# Reshaping a minibinder beside a loop tryptophan

A tryptophan sits in a loop of the DUF3892 domain-containing protein from the Pseudomonas syringae group, offering a partner both a broad ring and a backbone to hydrogen-bond with. This protein is our target, and the binder is a helical miniprotein of 92 residues.

Target sequence: MADYQITCITLSGSKSHDRITQVGNASVPWSLSTAEAVKRIDAKTDTFYVMDAYGRRANVGVVRPAQGLPYLRTFADSVWTDNLLSLGSC

Starting binder: SQQQRERELRKRFMEIVASPELRANPKEYERKFAEWLREAAGSGVLLELARQFMPDEAARLPNASPAQLRKILKHARRNAESFLDNEAARRA

Structure prediction before any mutation:
Amino acid sequence: MADYQITCITLSGSKSHDRITQVGNASVPWSLSTAEAVKRIDAKTDTFYVMDAYGRRANVGVVRPAQGLPYLRTFADSVWTDNLLSLGSC
Amino acid sequence: SQQQRERELRKRFMEIVASPELRANPKEYERKFAEWLREAAGSGVLLELARQFMPDEAARLPNASPAQLRKILKHARRNAESFLDNEAARRA
């Protein structure tokens, strides 16, 4: 199981989770489309996380809305958080 | 108590979506989910699970009716399954 830190995102418009089109890590580097990251999480081959400013890990999960494409969002202690939206552009 | 009933309803939802046997049997899965949904109708557990697994839909309907919550919950199973599978994979 590969475990990757996300440090950057790409938005297709307004700052919202369903507008994140790419995630990546500029230091390694790597970049994936949201669709590919979703595919890897669903296949159970990869996990992704974000580190907050206090060094705490927030895992990335997939949200499947009633309408529209699946998108990524962080969660901690079973509560969705907004850590992806805090990241800079890839 | 009402809180105890709601914890039991939440636990049963998670058991249904975690069950490999039910996932392998779509007709039985739908039946168990429909049964659970009827028993959970009108309880606070529908809103709690909607916020957890369908956050955008729940946020758009802060005063959702029981009927609206039931409609939202019909979409929540895939998200709950994914959440549980990812937690299990992370621990392995």

Every structure and every effect on binding described here comes from computation, not from experiment.

At the start, binder helices 4 and 5 meet that tryptophan, Trp80, while helices 5 and 6 touch the target loop running from Arg64 to Ala66. Each variant is built on the current lead and compared with it.

## R51H, Q52E and N86S

What happens when two substitutions in helix 4 join one in helix 6? The variant ranks far lower than the start. Binder Gln52 originally makes a backbone hydrogen bond to target Trp80, while Arg51 and Asn86 only graze the target's Trp80 and Ile41, respectively. The model cannot place the variant reliably, and no single substitution can be blamed.

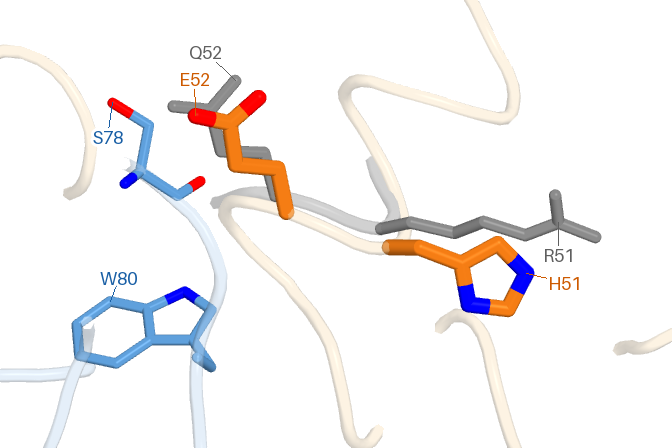
Q52E and R51H near target Ser78 and Trp80, with old side chains in gray, new ones in orange and target residues in blue. Only one of the repeated predictions is pictured each time, with dashes for its possible hydrogen bonds; the discussion ignores those that don't recur across predictions.

## R78E

Does reversing a charge on helix 6 help? Predicted affinity is lower. Binder Arg78 rests against target Arg64, bringing two positive charges together, so glutamate looks attractive on paper. Yet the variant has no dependable pose, and the start remains the current lead.

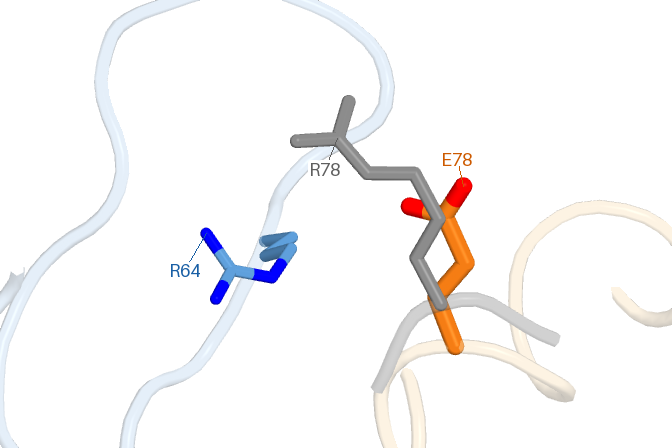
R78E beside target Arg64.

## A80V and A89V

What do two valines in place of alanines do for helix 6? They give a better predicted binder, which becomes the current lead. Binder position 80 has no lasting target contact before or after. Ala89 brushes target Met1 and Lys44, whereas Val89 brushes only Met1, and binder Glu57 stops packing against target Pro65. These contacts do not explain the gain.

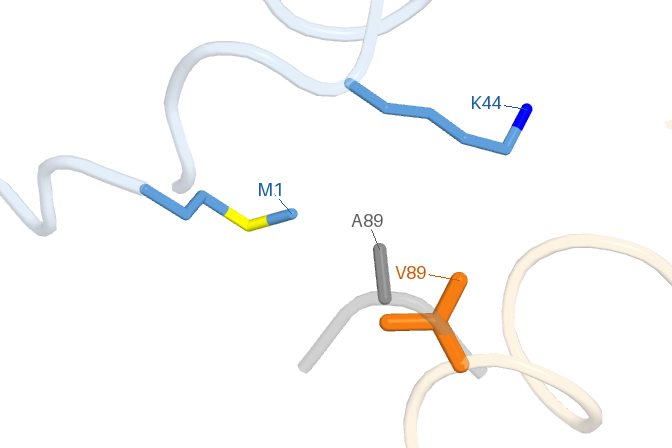
A89V with target Met1 and Lys44.

## E57N

Can a neutral amide replace an acid on helix 5? This variant ranks lower. Binder Glu57 lies against target Ala66 and hydrogen-bonds to its backbone. Shorter, uncharged asparagine may make that bond less readily, but its placement is too uncertain to tell.

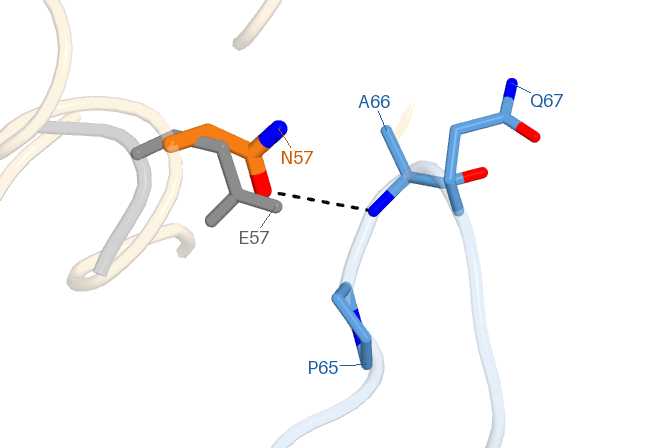
E57N beside target Pro65, Ala66 and Gln67.

## R78E alongside the valines

How does the charge reversal fare on the current lead? By the model, it is again less likely to bind. This time binder Glu78 is seen packing against target Arg64, but without a salt bridge, and binder Asp85 loses its contact with target Lys44. Putting opposite charges side by side does not guarantee that they pair.

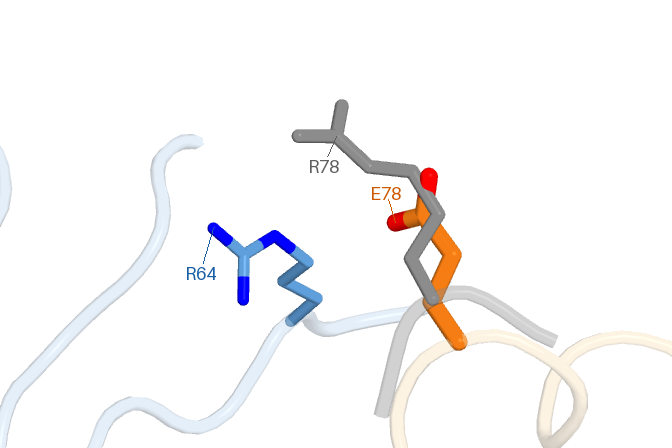
R78E and target Arg64.

## M54V, D56Y and F83M

What if a loop, helix 5 and helix 6 all change together? Predicted affinity is far lower. In the current lead, loop residue Met54 covers target Pro65 and Ala66, Asp56 touches and hydrogen-bonds to target Tyr71, and Phe83 skims target Ser78. Valine may lack reach, or tyrosine may crowd its neighbor, but no trustworthy pose emerges to test either idea.

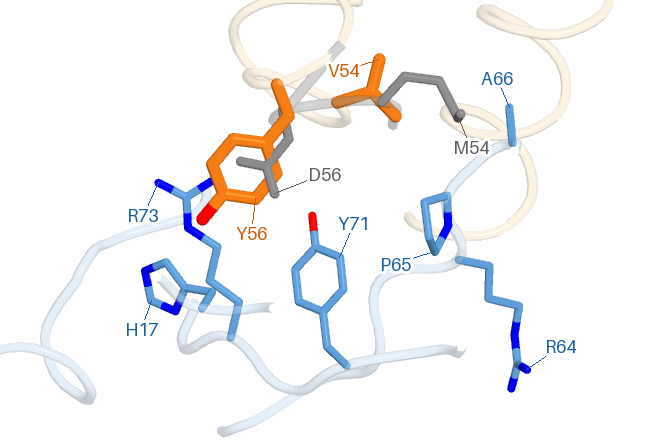
D56Y and M54V among target Pro65, Ala66, Tyr71 and Arg73.

## Q52N and E57D

Does it matter if two polar side chains each lose a carbon? The result is a much poorer predicted binder. Binder Gln52 and Glu57 make hydrogen bonds to target Trp80 and Ala66, in separate loops. Shortening both might strain that arrangement, though the model finds no convincing placement for the variant.

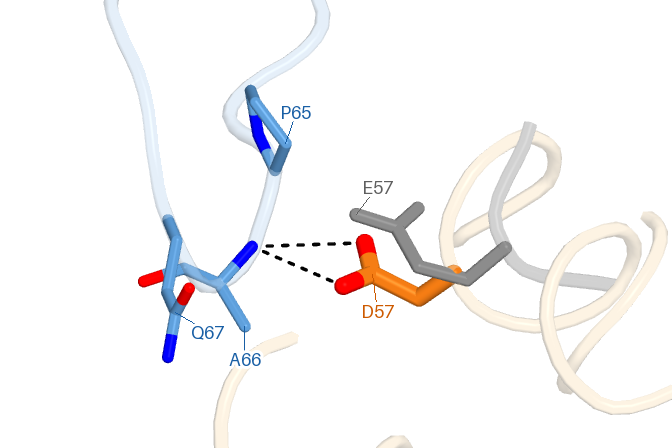
E57D next to target Pro65, Ala66 and Gln67.

## E15Y and Q52E

How about removing an acid from helix 1 and adding one to helix 4? The pair ranks lower. Binder position 15 makes no steady contact as either residue, and Glu52 keeps the backbone hydrogen bond to target Trp80. The contacts leave the drop unexplained.

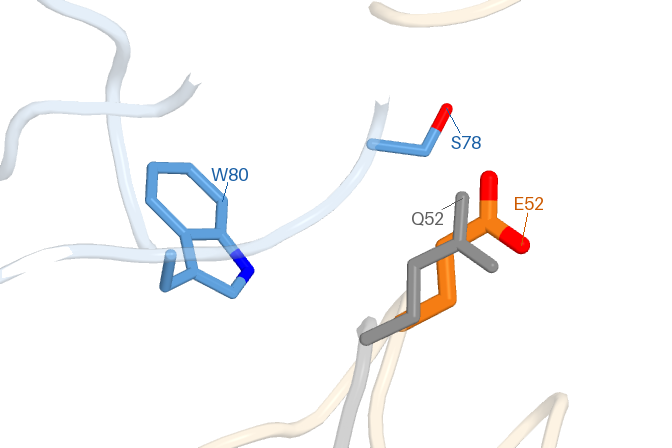
Q52E near target Ser78 and Trp80.

## Q52N

What does the shorter amide do by itself? It lowers predicted affinity. Binder Asn52 keeps the backbone bond to target Trp80 and adds a hydrogen bond to the backbone of target Ser78. However, binder Pro55 no longer packs against Trp80, which may cost more than the new bond supplies.

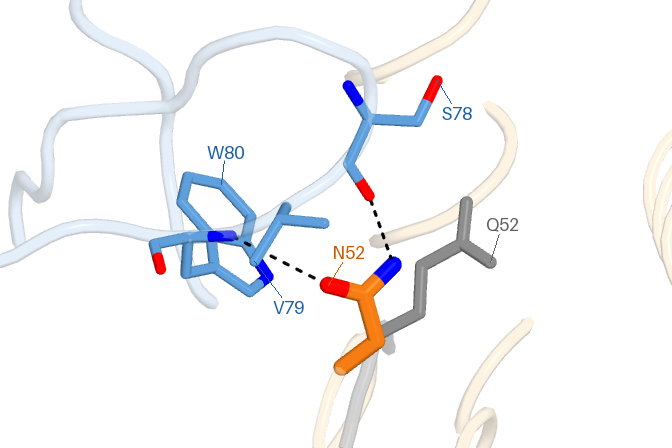
Q52N with target Ser78, Val79 and Trp80.

## N79S

Can serine stand in for asparagine on helix 6? The model makes this variant far less likely to bind. Binder Asn79 sits against target Arg64 and hydrogen-bonds to its backbone. Serine is plausibly too short to do both jobs, although there is no reliable structure to confirm it.

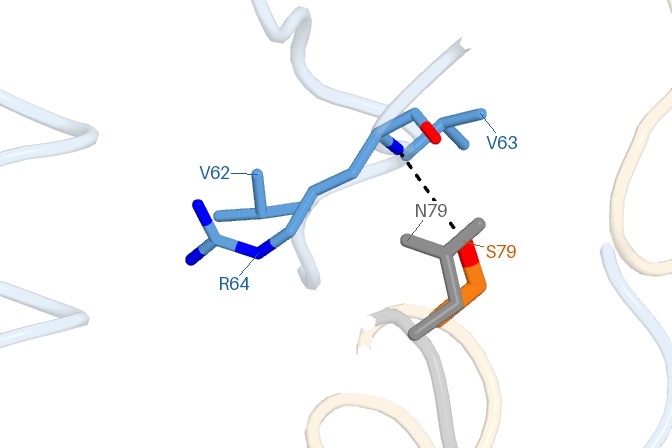
N79S beside target Val62, Val63 and Arg64.

## Q52F, D56E and R78K

What comes of one new aromatic ring and two charge-preserving substitutions? Together they rank far lower. The replaced binder residues, Gln52, Asp56 and Arg78, contact target Trp80, Tyr71 and Arg64, respectively. Keeping a charge does not keep a side chain's geometry, but with the pose unresolved, any of the three could be responsible.

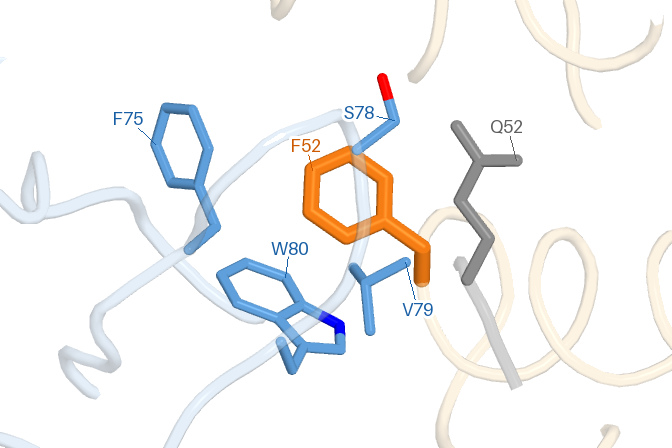
Q52F near target Phe75, Ser78, Val79 and Trp80.

## G42K, Q52N and E57D

What if the two shortened side chains come with a lysine in helix 3? Predicted affinity is far higher, and all three substitutions enter the current lead.

The binder shifts on the target. Its Asn52 bonds to the backbone of target Ser78 in place of the old link to Trp80, while its Asp57 keeps the bond to target Ala66 and packs against Pro65. Binder Arg10 gains packing and a hydrogen bond at target Ser78, and binder Met14 reaches target Phe75. In exchange, binder Met54, Pro55 and Asp85 give up contacts with target Ala66, Val63 and Lys44, respectively.

Only G42K separates this variant from the much poorer Q52N and E57D pair, so it makes the difference in that background. Like the glycine before it, Lys42 has no stable target contact. Its effect is presumably indirect, perhaps because lysine favors a helix more than glycine does.

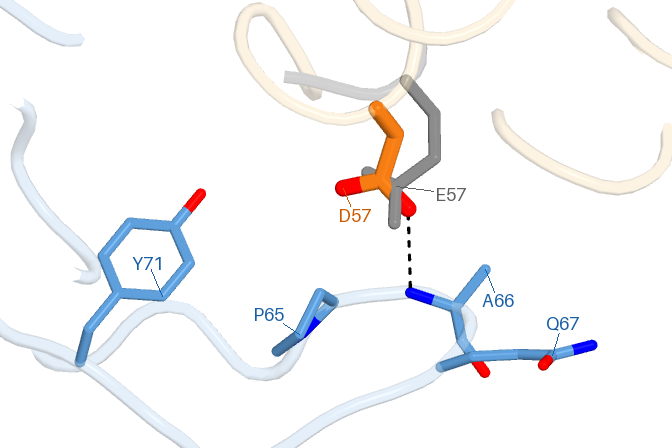
E57D with target Pro65, Ala66, Gln67 and Tyr71.

## F53S and R78E

Does the shifted interface accept a smaller residue on helix 4 plus the charge reversal? This is a poorer predicted binder. Binder Phe53 makes a backbone hydrogen bond to target Trp80, which Ser53 hardly reaches. Binder Arg78 now bonds to the backbone of target Arg64 and Pro65, whereas Glu78 loses steady contact, probably because a carboxylate cannot donate hydrogen bonds to carbonyls. Binder His75 and Phe83 gain contacts, but Asn52 and Pro55 lose some.

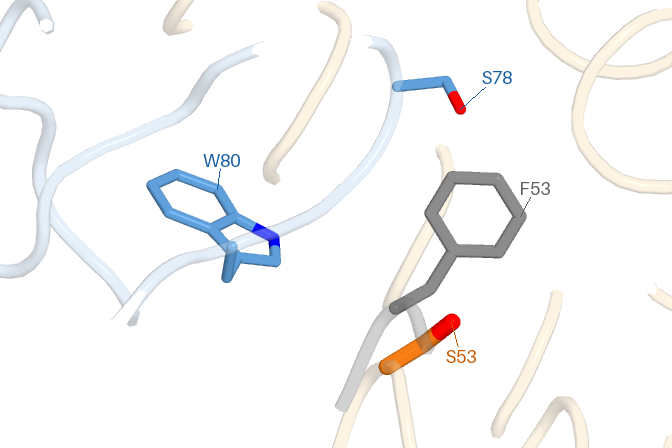
F53S beside target Ser78 and Trp80.

## E87S

What follows from trimming a glutamate on helix 6? The variant ranks far lower. Binder Glu87 packs against and hydrogen-bonds to Asn59 on a target strand, and serine only grazes it. Farther away, binder Pro55 leaves target Arg73 and Trp80, and binder Arg78 loses its bond to target Arg64. The long glutamate may therefore help position the whole binder.

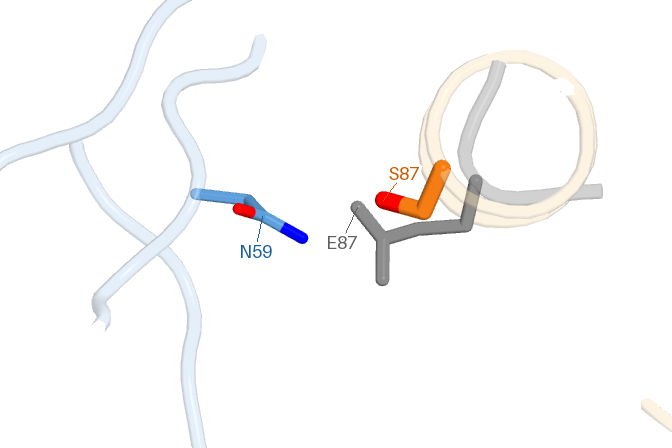
E87S and target Asn59.

## M14V and P55E

How do a branched residue in helix 1 and an acid in helix 5 fare? Binding is far less likely, by the model. Binder Met14 lies on target Phe75 and Ser78, and binder Pro55 on target Arg73 and Trp80. Both substitutions could spoil packing against aromatic rings, but the variant's own contacts cannot be assigned with confidence.

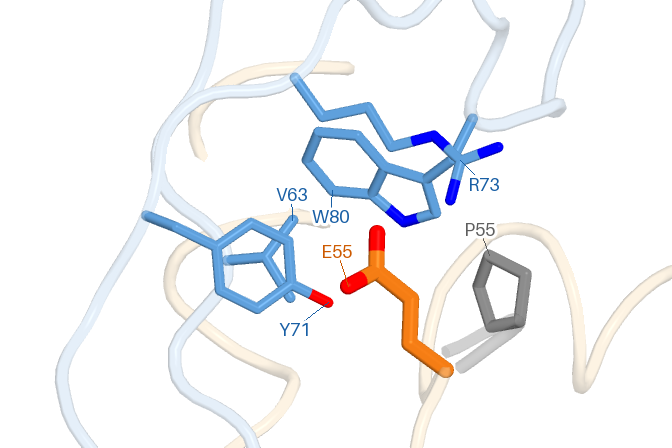
P55E, laid onto the earlier design's pose, with target Val63, Tyr71, Arg73 and Trp80.

## H75L

Does leucine suit a histidine's place on helix 6? It ranks higher and joins the current lead. Binder residue 75 packs against target Ala66 either way, and nonpolar leucine may match alanine's methyl group better. The gain comes even though binder Arg10 and Pro55 stop packing against target Ser78 and Arg73, and binder Arg78 loses its bond to target Arg64.

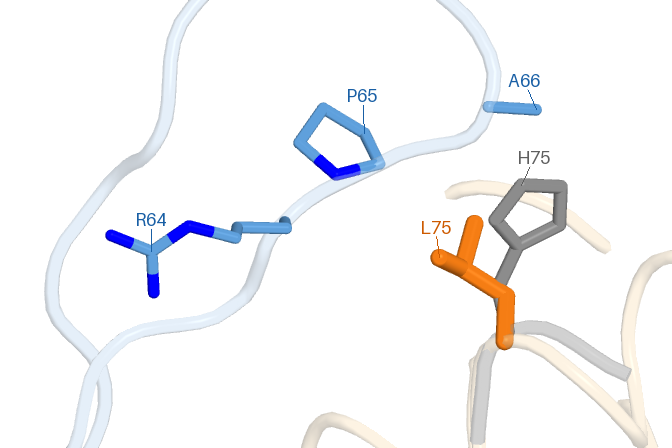
H75L beside target Arg64, Pro65 and Ala66.

## L75I

Is leucine interchangeable with its isomer here? With isoleucine, predicted affinity is far lower. Binder Ile75 still touches target Ala66, but binder Asn52 loses its bond to target Ser78, and binder Pro55 comes off target Trp80. Isoleucine branches nearer the backbone, which may nudge the binder enough to loosen those contacts.

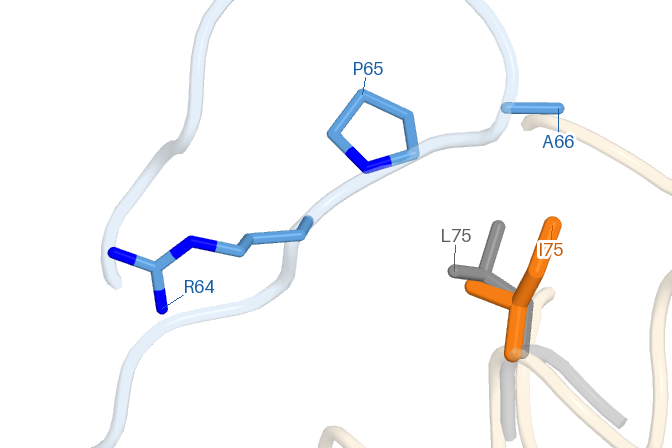
L75I beside target Arg64, Pro65 and Ala66.

## M14Y, N86L and R90T

What does a tyrosine in helix 1 do alongside two substitutions late in helix 6? The combination is a much poorer predicted binder. The pose moves, and binder Tyr14 trades methionine's packing for a bond to the backbone of target Ser78. Binder Leu86 meets target Phe75, giving up asparagine's hydrogen bond to target Lys44. Where binder Arg90 spans target Met1, Thr47 and Arg57, threonine keeps only Thr47. New contacts from binder Phe83 and Glu87 apparently do not compensate, and binder Asn52 again loses its bond.

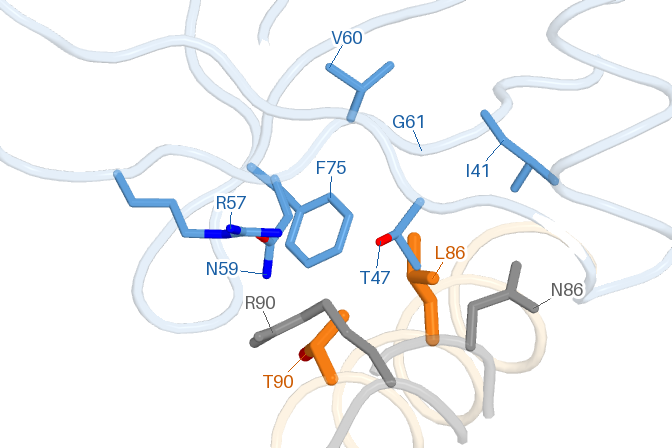
R90T and N86L among target residues including Thr47, Arg57, Asn59 and Phe75.

## The resulting design

The best design overall is the H75L variant, which also carries G42K, Q52N, E57D, A80V and A89V. It ranks far higher than the start, and its interface is predicted with confidence.

Final binder: SQQQRERELRKRFMEIVASPELRANPKEYERKFAEWLREAAKSGVLLELARNFMPDDAARLPNASPAQLRKILKLARRNVESFLDNEAVRRA

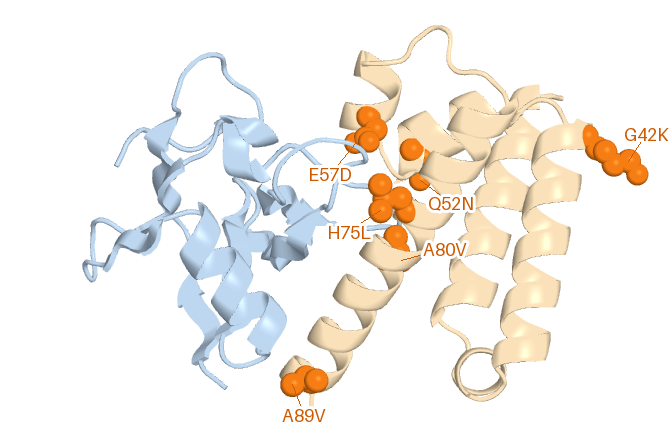
The whole final complex, with the target in pale blue, the binder in pale orange and side chains that differ from the start as orange spheres.

## What this target wants

The predictions favor nonpolar packing at the target's aromatic rings: binder Pro55 against Trp80, and binder Met14, Val80 and Phe83 around Phe75. Beside target Ala66, they prefer leucine at binder position 75 to histidine or isoleucine.

They also favor polar side chains that reach the backbone of the target's loops, with binder Asn52, Asp57 and Asn79 bonding to target Ser78, Ala66 and Arg64. Binder Glu87 engages target Asn59, and binder Asp56 pairs with target Tyr71 and Arg73. The shorter residues at 52 and 57 are favored only in the company of binder Lys42, which makes no steady contact itself.

The clearest things to avoid in the binder, by the model, are serine at 79 or 87, isoleucine at 75, asparagine at 57 and glutamate at 78, however inviting the target's nearby arginine looks.